# Fitting an antibody Fv to a Chryseobacterium T9SS domain protein

The site on this target mixes hydrophobic side chains, exposed loop backbone and charged residues. A binder has to cover the greasy parts while replacing the hydrogen bonds that the polar groups would otherwise make with water. The target is the T9SS C-terminal target domain-containing protein of Chryseobacterium carnipullorum, possibly just one domain of it. All structures and binding effects here come from computational prediction, with nothing measured at the bench.

Target sequence: MSDLHEFYYSVSDQKKYERKTSVYPDPVKEALTIQNAPSKEYKIFSMVGNLSLSGSLERDSIHVSGLTKRVYIIQIGDVIKKFIKD

Starting Fv: VH: QVQLQQSGPELVKPGVSVKISCKASGYTSIVSFTYWVKQRPGQGLEWIGWIIPVIGLTKYNEKFKGKATLTADTSSSTASMQLSSLTSEDSAVYFCARNEDDTIAYWGQGTSVTVSS VL: DIVLTQSPASLAVSLGQRATISCRASESLYDNVYNWLNWYQQKPGQPPKLLIYRASTLQSGIPARFSGSGSRTDFTLTINPVEADDVATYYCQQMYQIPLTFGSGTKLEIK

H: and L: mark the binder's heavy and light chains, and unprefixed residues belong to the target. Numbering runs sequentially along each chain, without an antibody scheme.

In the starting model, heavy-chain loops cover F45 and I80 on the target's strands, and H:D101 forms a salt bridge with K43. Both chains grip the loop from M47 to L51.

## Candidate 1

Flagging H:F33S/H:K59W/L:D31Q — predicted to be looser than the starting design. The model cannot place this candidate reliably, so its contacts are unknown. Originally, H:F33 in CDR-H1 rests against F45 and G49, H:K59 has no lasting contact, and L:D31 only grazes T68. Losing the aromatic ring is a plausible cost, but the three substitutions cannot be separated. None is kept.

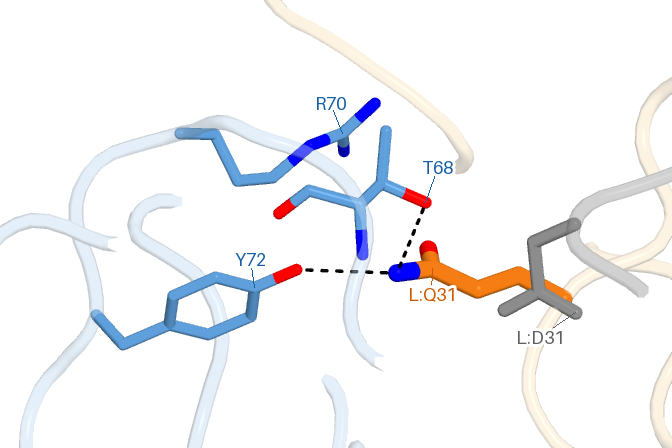
L:D31Q beside target T68, R70 and Y72, with the old side chain gray, the new one orange and target residues blue. In every panel, a dashed line is a polar contact in that particular model; the text follows the consensus of the predictions, so the two can differ.

## Candidate 2

L:V33G — predicted call: better. Neither valine nor glycine at this CDR-L1 position holds a contact with the target, but the neighbors change. L:D31 gains a hydrogen bond to T68 and a salt bridge with R70, and L:N32 settles against L67, while L:I98 leaves V48. Glycine allows backbone angles that valine resists, which may let the loop turn toward the target. This becomes the best design so far.

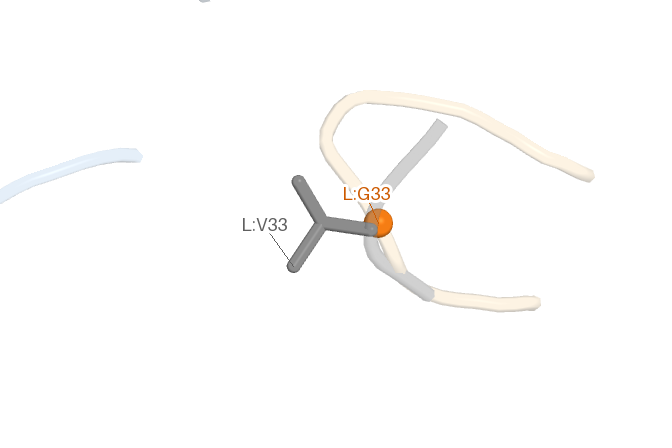
L:V33G, with no target residue near enough to draw.

## Candidate 3

Re: L:W36H on this binder — expected to bind much like the best design so far. Tryptophan in CDR-L1 lies against N50. Histidine keeps that contact and adds a hydrogen bond to it. Elsewhere, L:R54 bonds to the L51 backbone and H:I30 loses Q75. The polar gains may only offset the smaller ring. Tryptophan stays.

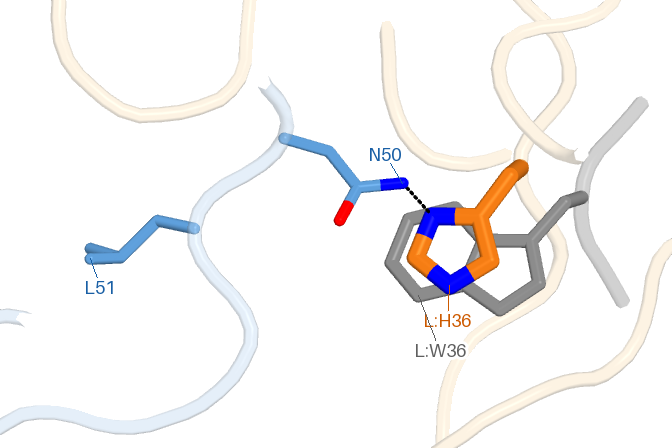
L:W36H next to target N50 and L51.

## Candidate 4

Flagging L:N32D/L:M95F/L:Y96L — probably looser than the best design so far, by prediction. Aspartate at L:32 still bonds to T68 but lacks asparagine's packing on L67 and hydrogen bond to Y72. In CDR-L3, L:F95 reproduces methionine's contacts with V48, G49 and N50, while L:L96 loses the backbone hydrogen bond to R70. H:V54 gains I80 and H:I30 loses Q75. Either light-chain loop could be responsible, and the set is dropped.

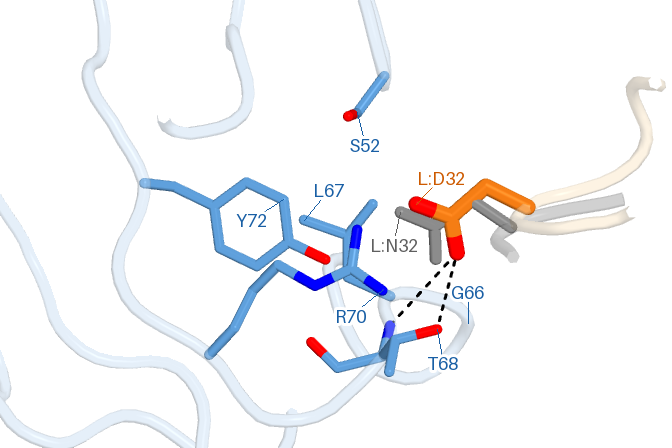
L:N32D among target residues including L67, T68, R70 and Y72.

## Candidate 5

H:I30P/L:G33V/L:T57N — predicted call: much worse. No dependable complex emerges. H:I30 had covered Q75, D78 and I80, and proline could distort its loop. L:G33V undoes the earlier favorable substitution, while L:T57 had no stable contact to lose. The first two are the likelier causes, though neither is isolated here. All three are discarded.

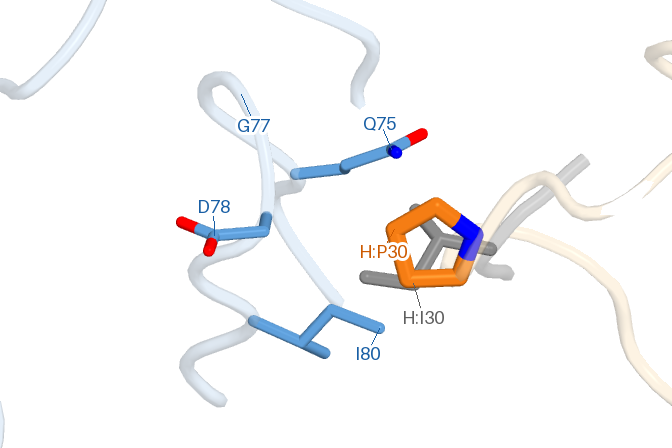
H:I30P near target Q75, D78 and I80.

## Candidate 6

Re: L:Y30L on this binder — modelled binding is about the same as for the best design so far. Neither side chain at this CDR-L1 position engages the target steadily, which is consistent with an aromatic-to-aliphatic swap mattering little. Tyrosine stays.

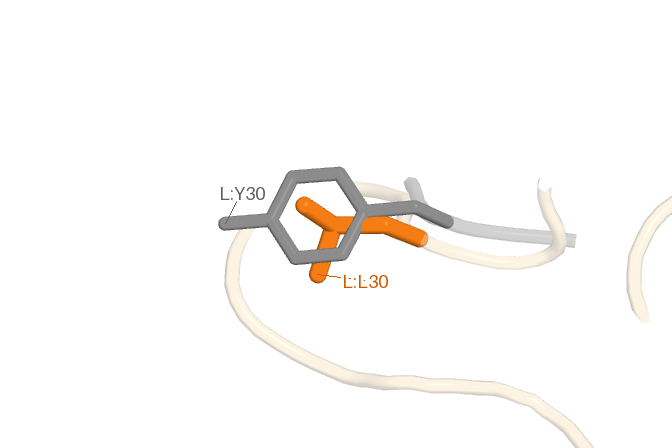
L:Y30L, with no target residue within drawing range.

## Candidate 7

Flagging L:I98V — predicted to be indistinguishable from the best design so far. Isoleucine in CDR-L3 currently leans on M47, and the shorter valine meets V48 instead. H:K59 loses M47 and H:I30 loses Q75. Trading one hydrophobic neighbor for another appears to bring no net benefit, so the substitution is not kept.

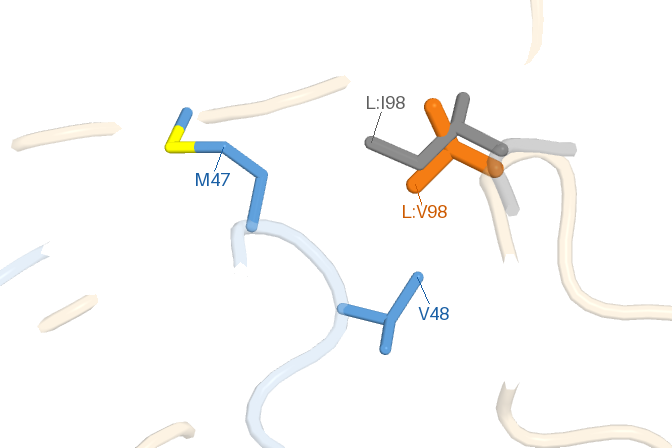
L:I98V beside target M47 and V48.

## Candidate 8

H:I30V/H:F33Y/H:V54L — predicted call: worse. H:Y33 keeps phenylalanine's contacts with F45 and G49 and adds a hydrogen bond to the S46 backbone. H:L54 packs against I80, which valine only brushed. However, H:V30 gives up Q75, D78 and I80, and H:V31 comes off F45. Weaker coverage of the strands by CDR-H1 may outweigh the gains, but no single substitution can be blamed. The set is dropped.

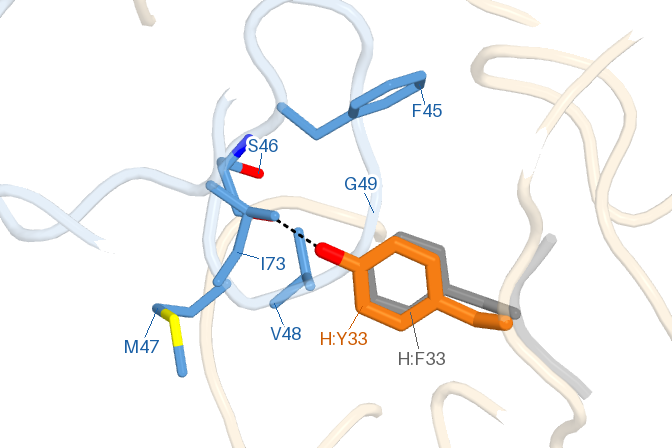
H:F33Y with nearby target residues including F45, S46 and G49.

## Candidate 9

Re: H:Y35S on this binder — predicted to hold the target more loosely. Tyrosine reaches from CDR-H1 to hydrogen-bond with the V48 backbone, whereas serine makes no lasting contact. L:I98 picks up V48, while H:I30 loses Q75 and H:K59 loses M47. Serine also has a hydroxyl, so the likely problem is reach: the tyrosine ring delivers that group to the target loop. Tyrosine stays.

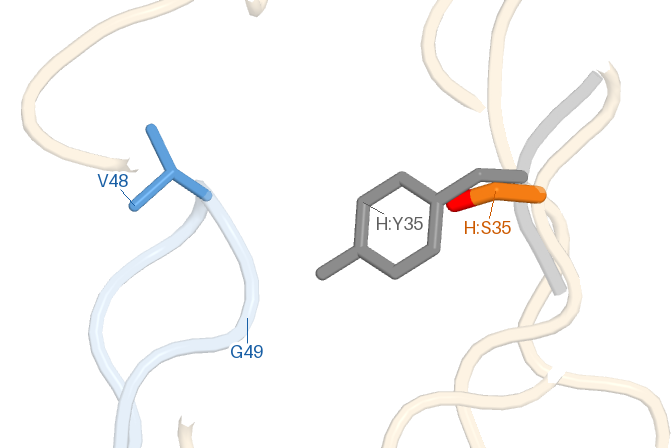
H:Y35S facing target V48 and G49.

## Candidate 10

Flagging L:I98N — computed to be tighter than the best design so far. Isoleucine's packing on M47 gives way to a hydrogen bond from asparagine to the M47 backbone, and H:F33 gains contact with V48. H:I30 and H:K59 lose the same contacts as with L:I98V, so those losses do not distinguish the outcomes. Satisfying a backbone polar group seems to be worth more here than either branched hydrophobic side chain offers. L:N98 is carried forward.

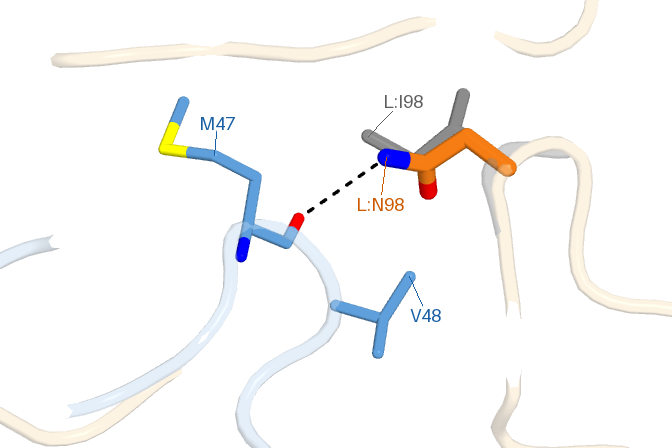
L:I98N beside target M47 and V48.

## Candidate 11

L:Q59A/L:M95F/L:Y96L — predicted call: better. L:59 in CDR-L2 stays clear of the target. L:F95 again preserves the packing on V48, G49 and N50 and the backbone bond to N50. L:L96 gives up the bond to R70 and only skims V48 and N50. L:W36 gains L51, while H:D102 loses N50. These contacts do not clearly explain the improvement.

The same CDR-L3 pair appears in candidate 4, which casts suspicion on L:N32D there, although L:Q59A and L:N98 also differ between the two. All three substitutions join the best design so far.

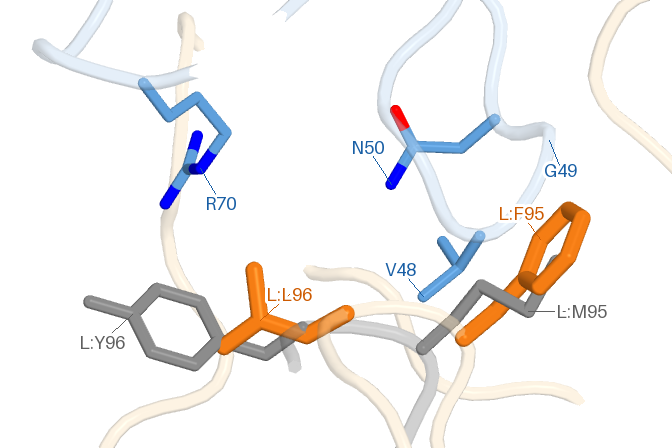
L:M95F/L:Y96L around target V48, G49, N50 and R70.

## Candidate 12

Re: H:I55L on this binder — no real change in predicted binding. Isoleucine in CDR-H2 contacts Y9 and I80, while leucine contacts I73 and I80. The isomers seem to bury comparable hydrophobic surface in slightly different places. The best design so far is unchanged.

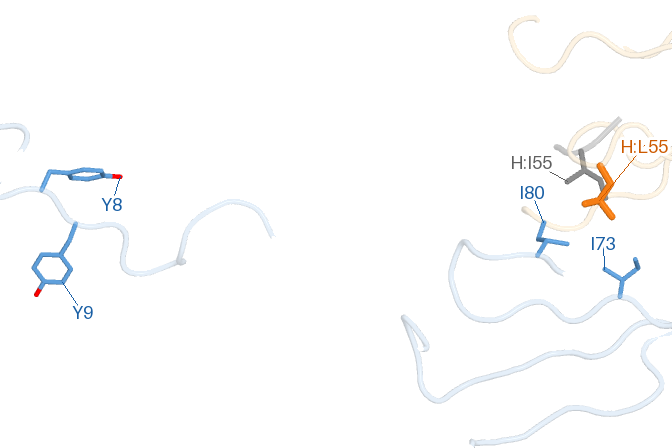
H:I55L near target Y9, I73 and I80.

## Candidate 13

Flagging H:V31M/H:I52L/H:I55L — predicted to be tighter than the best design so far. Methionine in CDR-H1 keeps valine's contacts with F45, Q75 and I80 and extends to I73. H:52 only brushes I73 before and after. H:L55 leaves Y9 and lies against I73, I80 and K82.

Since H:I55L alone makes no clear difference, the long, flexible methionine filling out this patch is an attractive explanation. H:I52L or a joint effect remains possible. All three are carried forward.

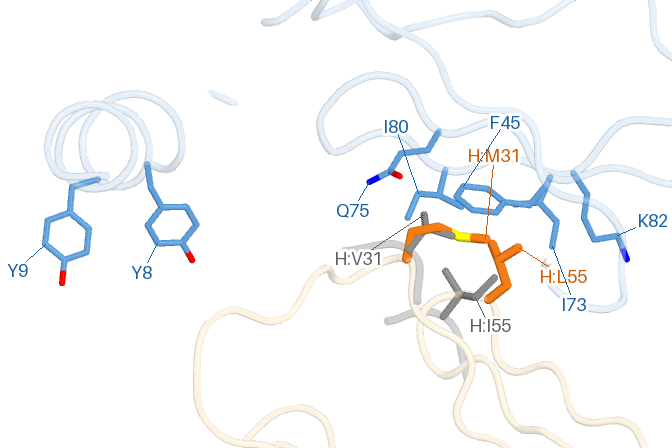
H:V31M/H:I55L over target residues including F45, I73, Q75, I80 and K82.

## Candidate 14

L:D31E — predicted call: no difference. Glutamate preserves the salt bridge with R70 and lies along T68 and R70, but loses aspartate's hydrogen bond to T68. L:N32 gains a bond to S52. With the charge pair intact, either side-chain length seems acceptable. Aspartate stays.

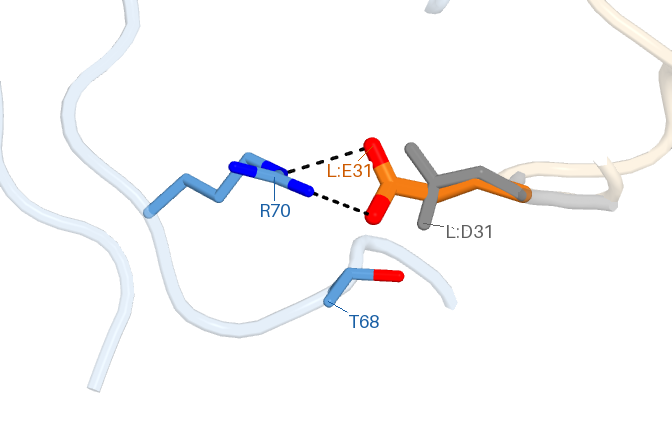
L:D31E next to target T68 and R70.

## Candidate 15

Re: H:Y35D/H:L55D/H:L57P on this binder — predicted to bind far more loosely. The model finds no trustworthy arrangement. The substitutions remove the tyrosine that bonds to the V48 backbone and put a charge where leucine covered I73, I80 and K82. They also introduce a CDR-H2 proline where H:L57 grazed M47 and K82. Each could hurt, and only position H:35 has already proved sensitive on its own. None is kept.

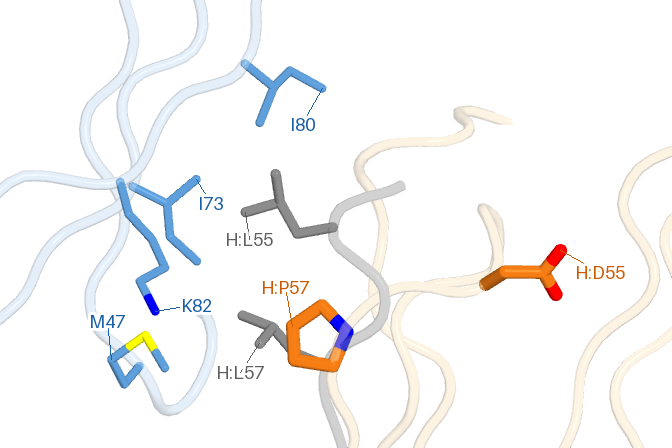
H:L55D/H:L57P, laid onto the earlier design's pose, near target M47, I73, I80 and K82.

## Candidate 16

Flagging H:I30F — expected to be about level with the best design so far. By now, isoleucine here packs only against I80, and phenylalanine hardly reaches it. That contact appears to contribute little in this background, and the larger ring finds no new partner. Isoleucine stays.

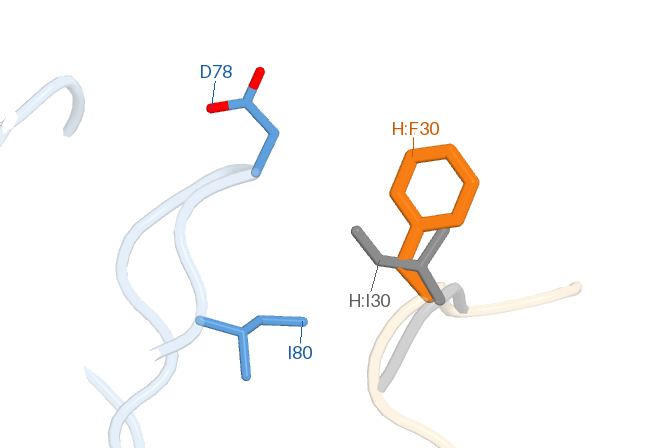
H:I30F near target D78 and I80.

## Candidate 17

H:S29M/H:L55E/L:R54N — predicted call: worse. H:29 loses a glancing contact with Q75, and L:54 has no steady contact in either form. H:E55 retains I80 but loses I73 and K82, and forms no salt bridge with that lysine. An unpaired carboxylate on a hydrophobic patch is the likeliest cost, although it is not tested alone. The set is dropped.

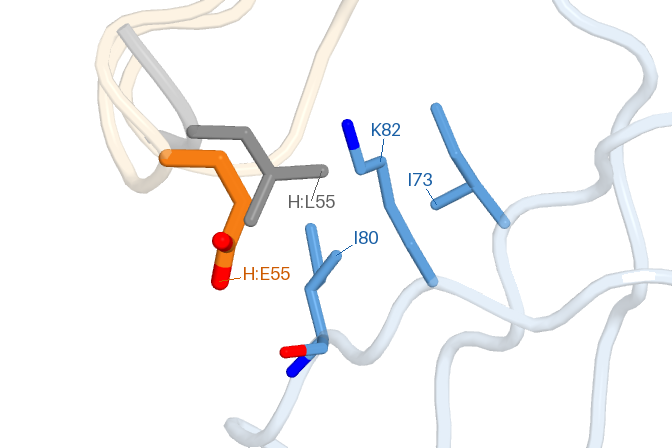
H:L55E beside target I73, I80 and K82.

## The resulting design

The overall best is candidate 13, carrying H:V31M/H:I52L/H:I55L and L:V33G/L:Q59A/L:M95F/L:Y96L/L:I98N. It is predicted to bind far better than the starting Fv, and its interface is modelled with confidence.

Final Fv: VH: QVQLQQSGPELVKPGVSVKISCKASGYTSIMSFTYWVKQRPGQGLEWIGWILPVLGLTKYNEKFKGKATLTADTSSSTASMQLSSLTSEDSAVYFCARNEDDTIAYWGQGTSVTVSS VL: DIVLTQSPASLAVSLGQRATISCRASESLYDNGYNWLNWYQQKPGQPPKLLIYRASTLASGIPARFSGSGSRTDFTLTINPVEADDVATYYCQQFLQNPLTFGSGTKLEIK

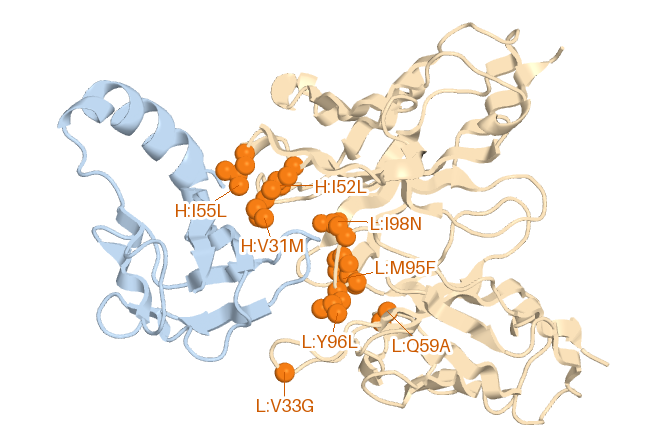
The whole final complex, with the target pale blue, the binder pale orange and side chains that differ from the start as orange spheres.

## What this target wants

On the loop from M47 to L51, the predictions favor hydrogen bonds to the backbone, surrounded by close packing. H:W50 and L:N98 bond to M47, H:Y35 to V48, and H:N99 to G49. Single substitutions support a long-reaching tyrosine at H:35 and asparagine at L:98. H:F33, L:W36, L:F95 and L:L100 supply packing, and histidine is tolerated at L:36.

Over F45, I73 and I80, the predictions favor hydrophobic side chains, with methionine at H:31 and leucine or isoleucine at H:55. Around T68, R70 and Y72, they favor glycine at L:33, which appears to help position an acidic L:31 and the amide of L:N32. H:D101 pairs with K43 in both the starting and final models, though it is never varied.

The clearest thing to avoid is shortening H:Y35. Acids at H:55 or L:32, serine at H:33 and prolines at H:30 or H:57 appear only in combinations predicted to bind less well, so those warnings are less certain.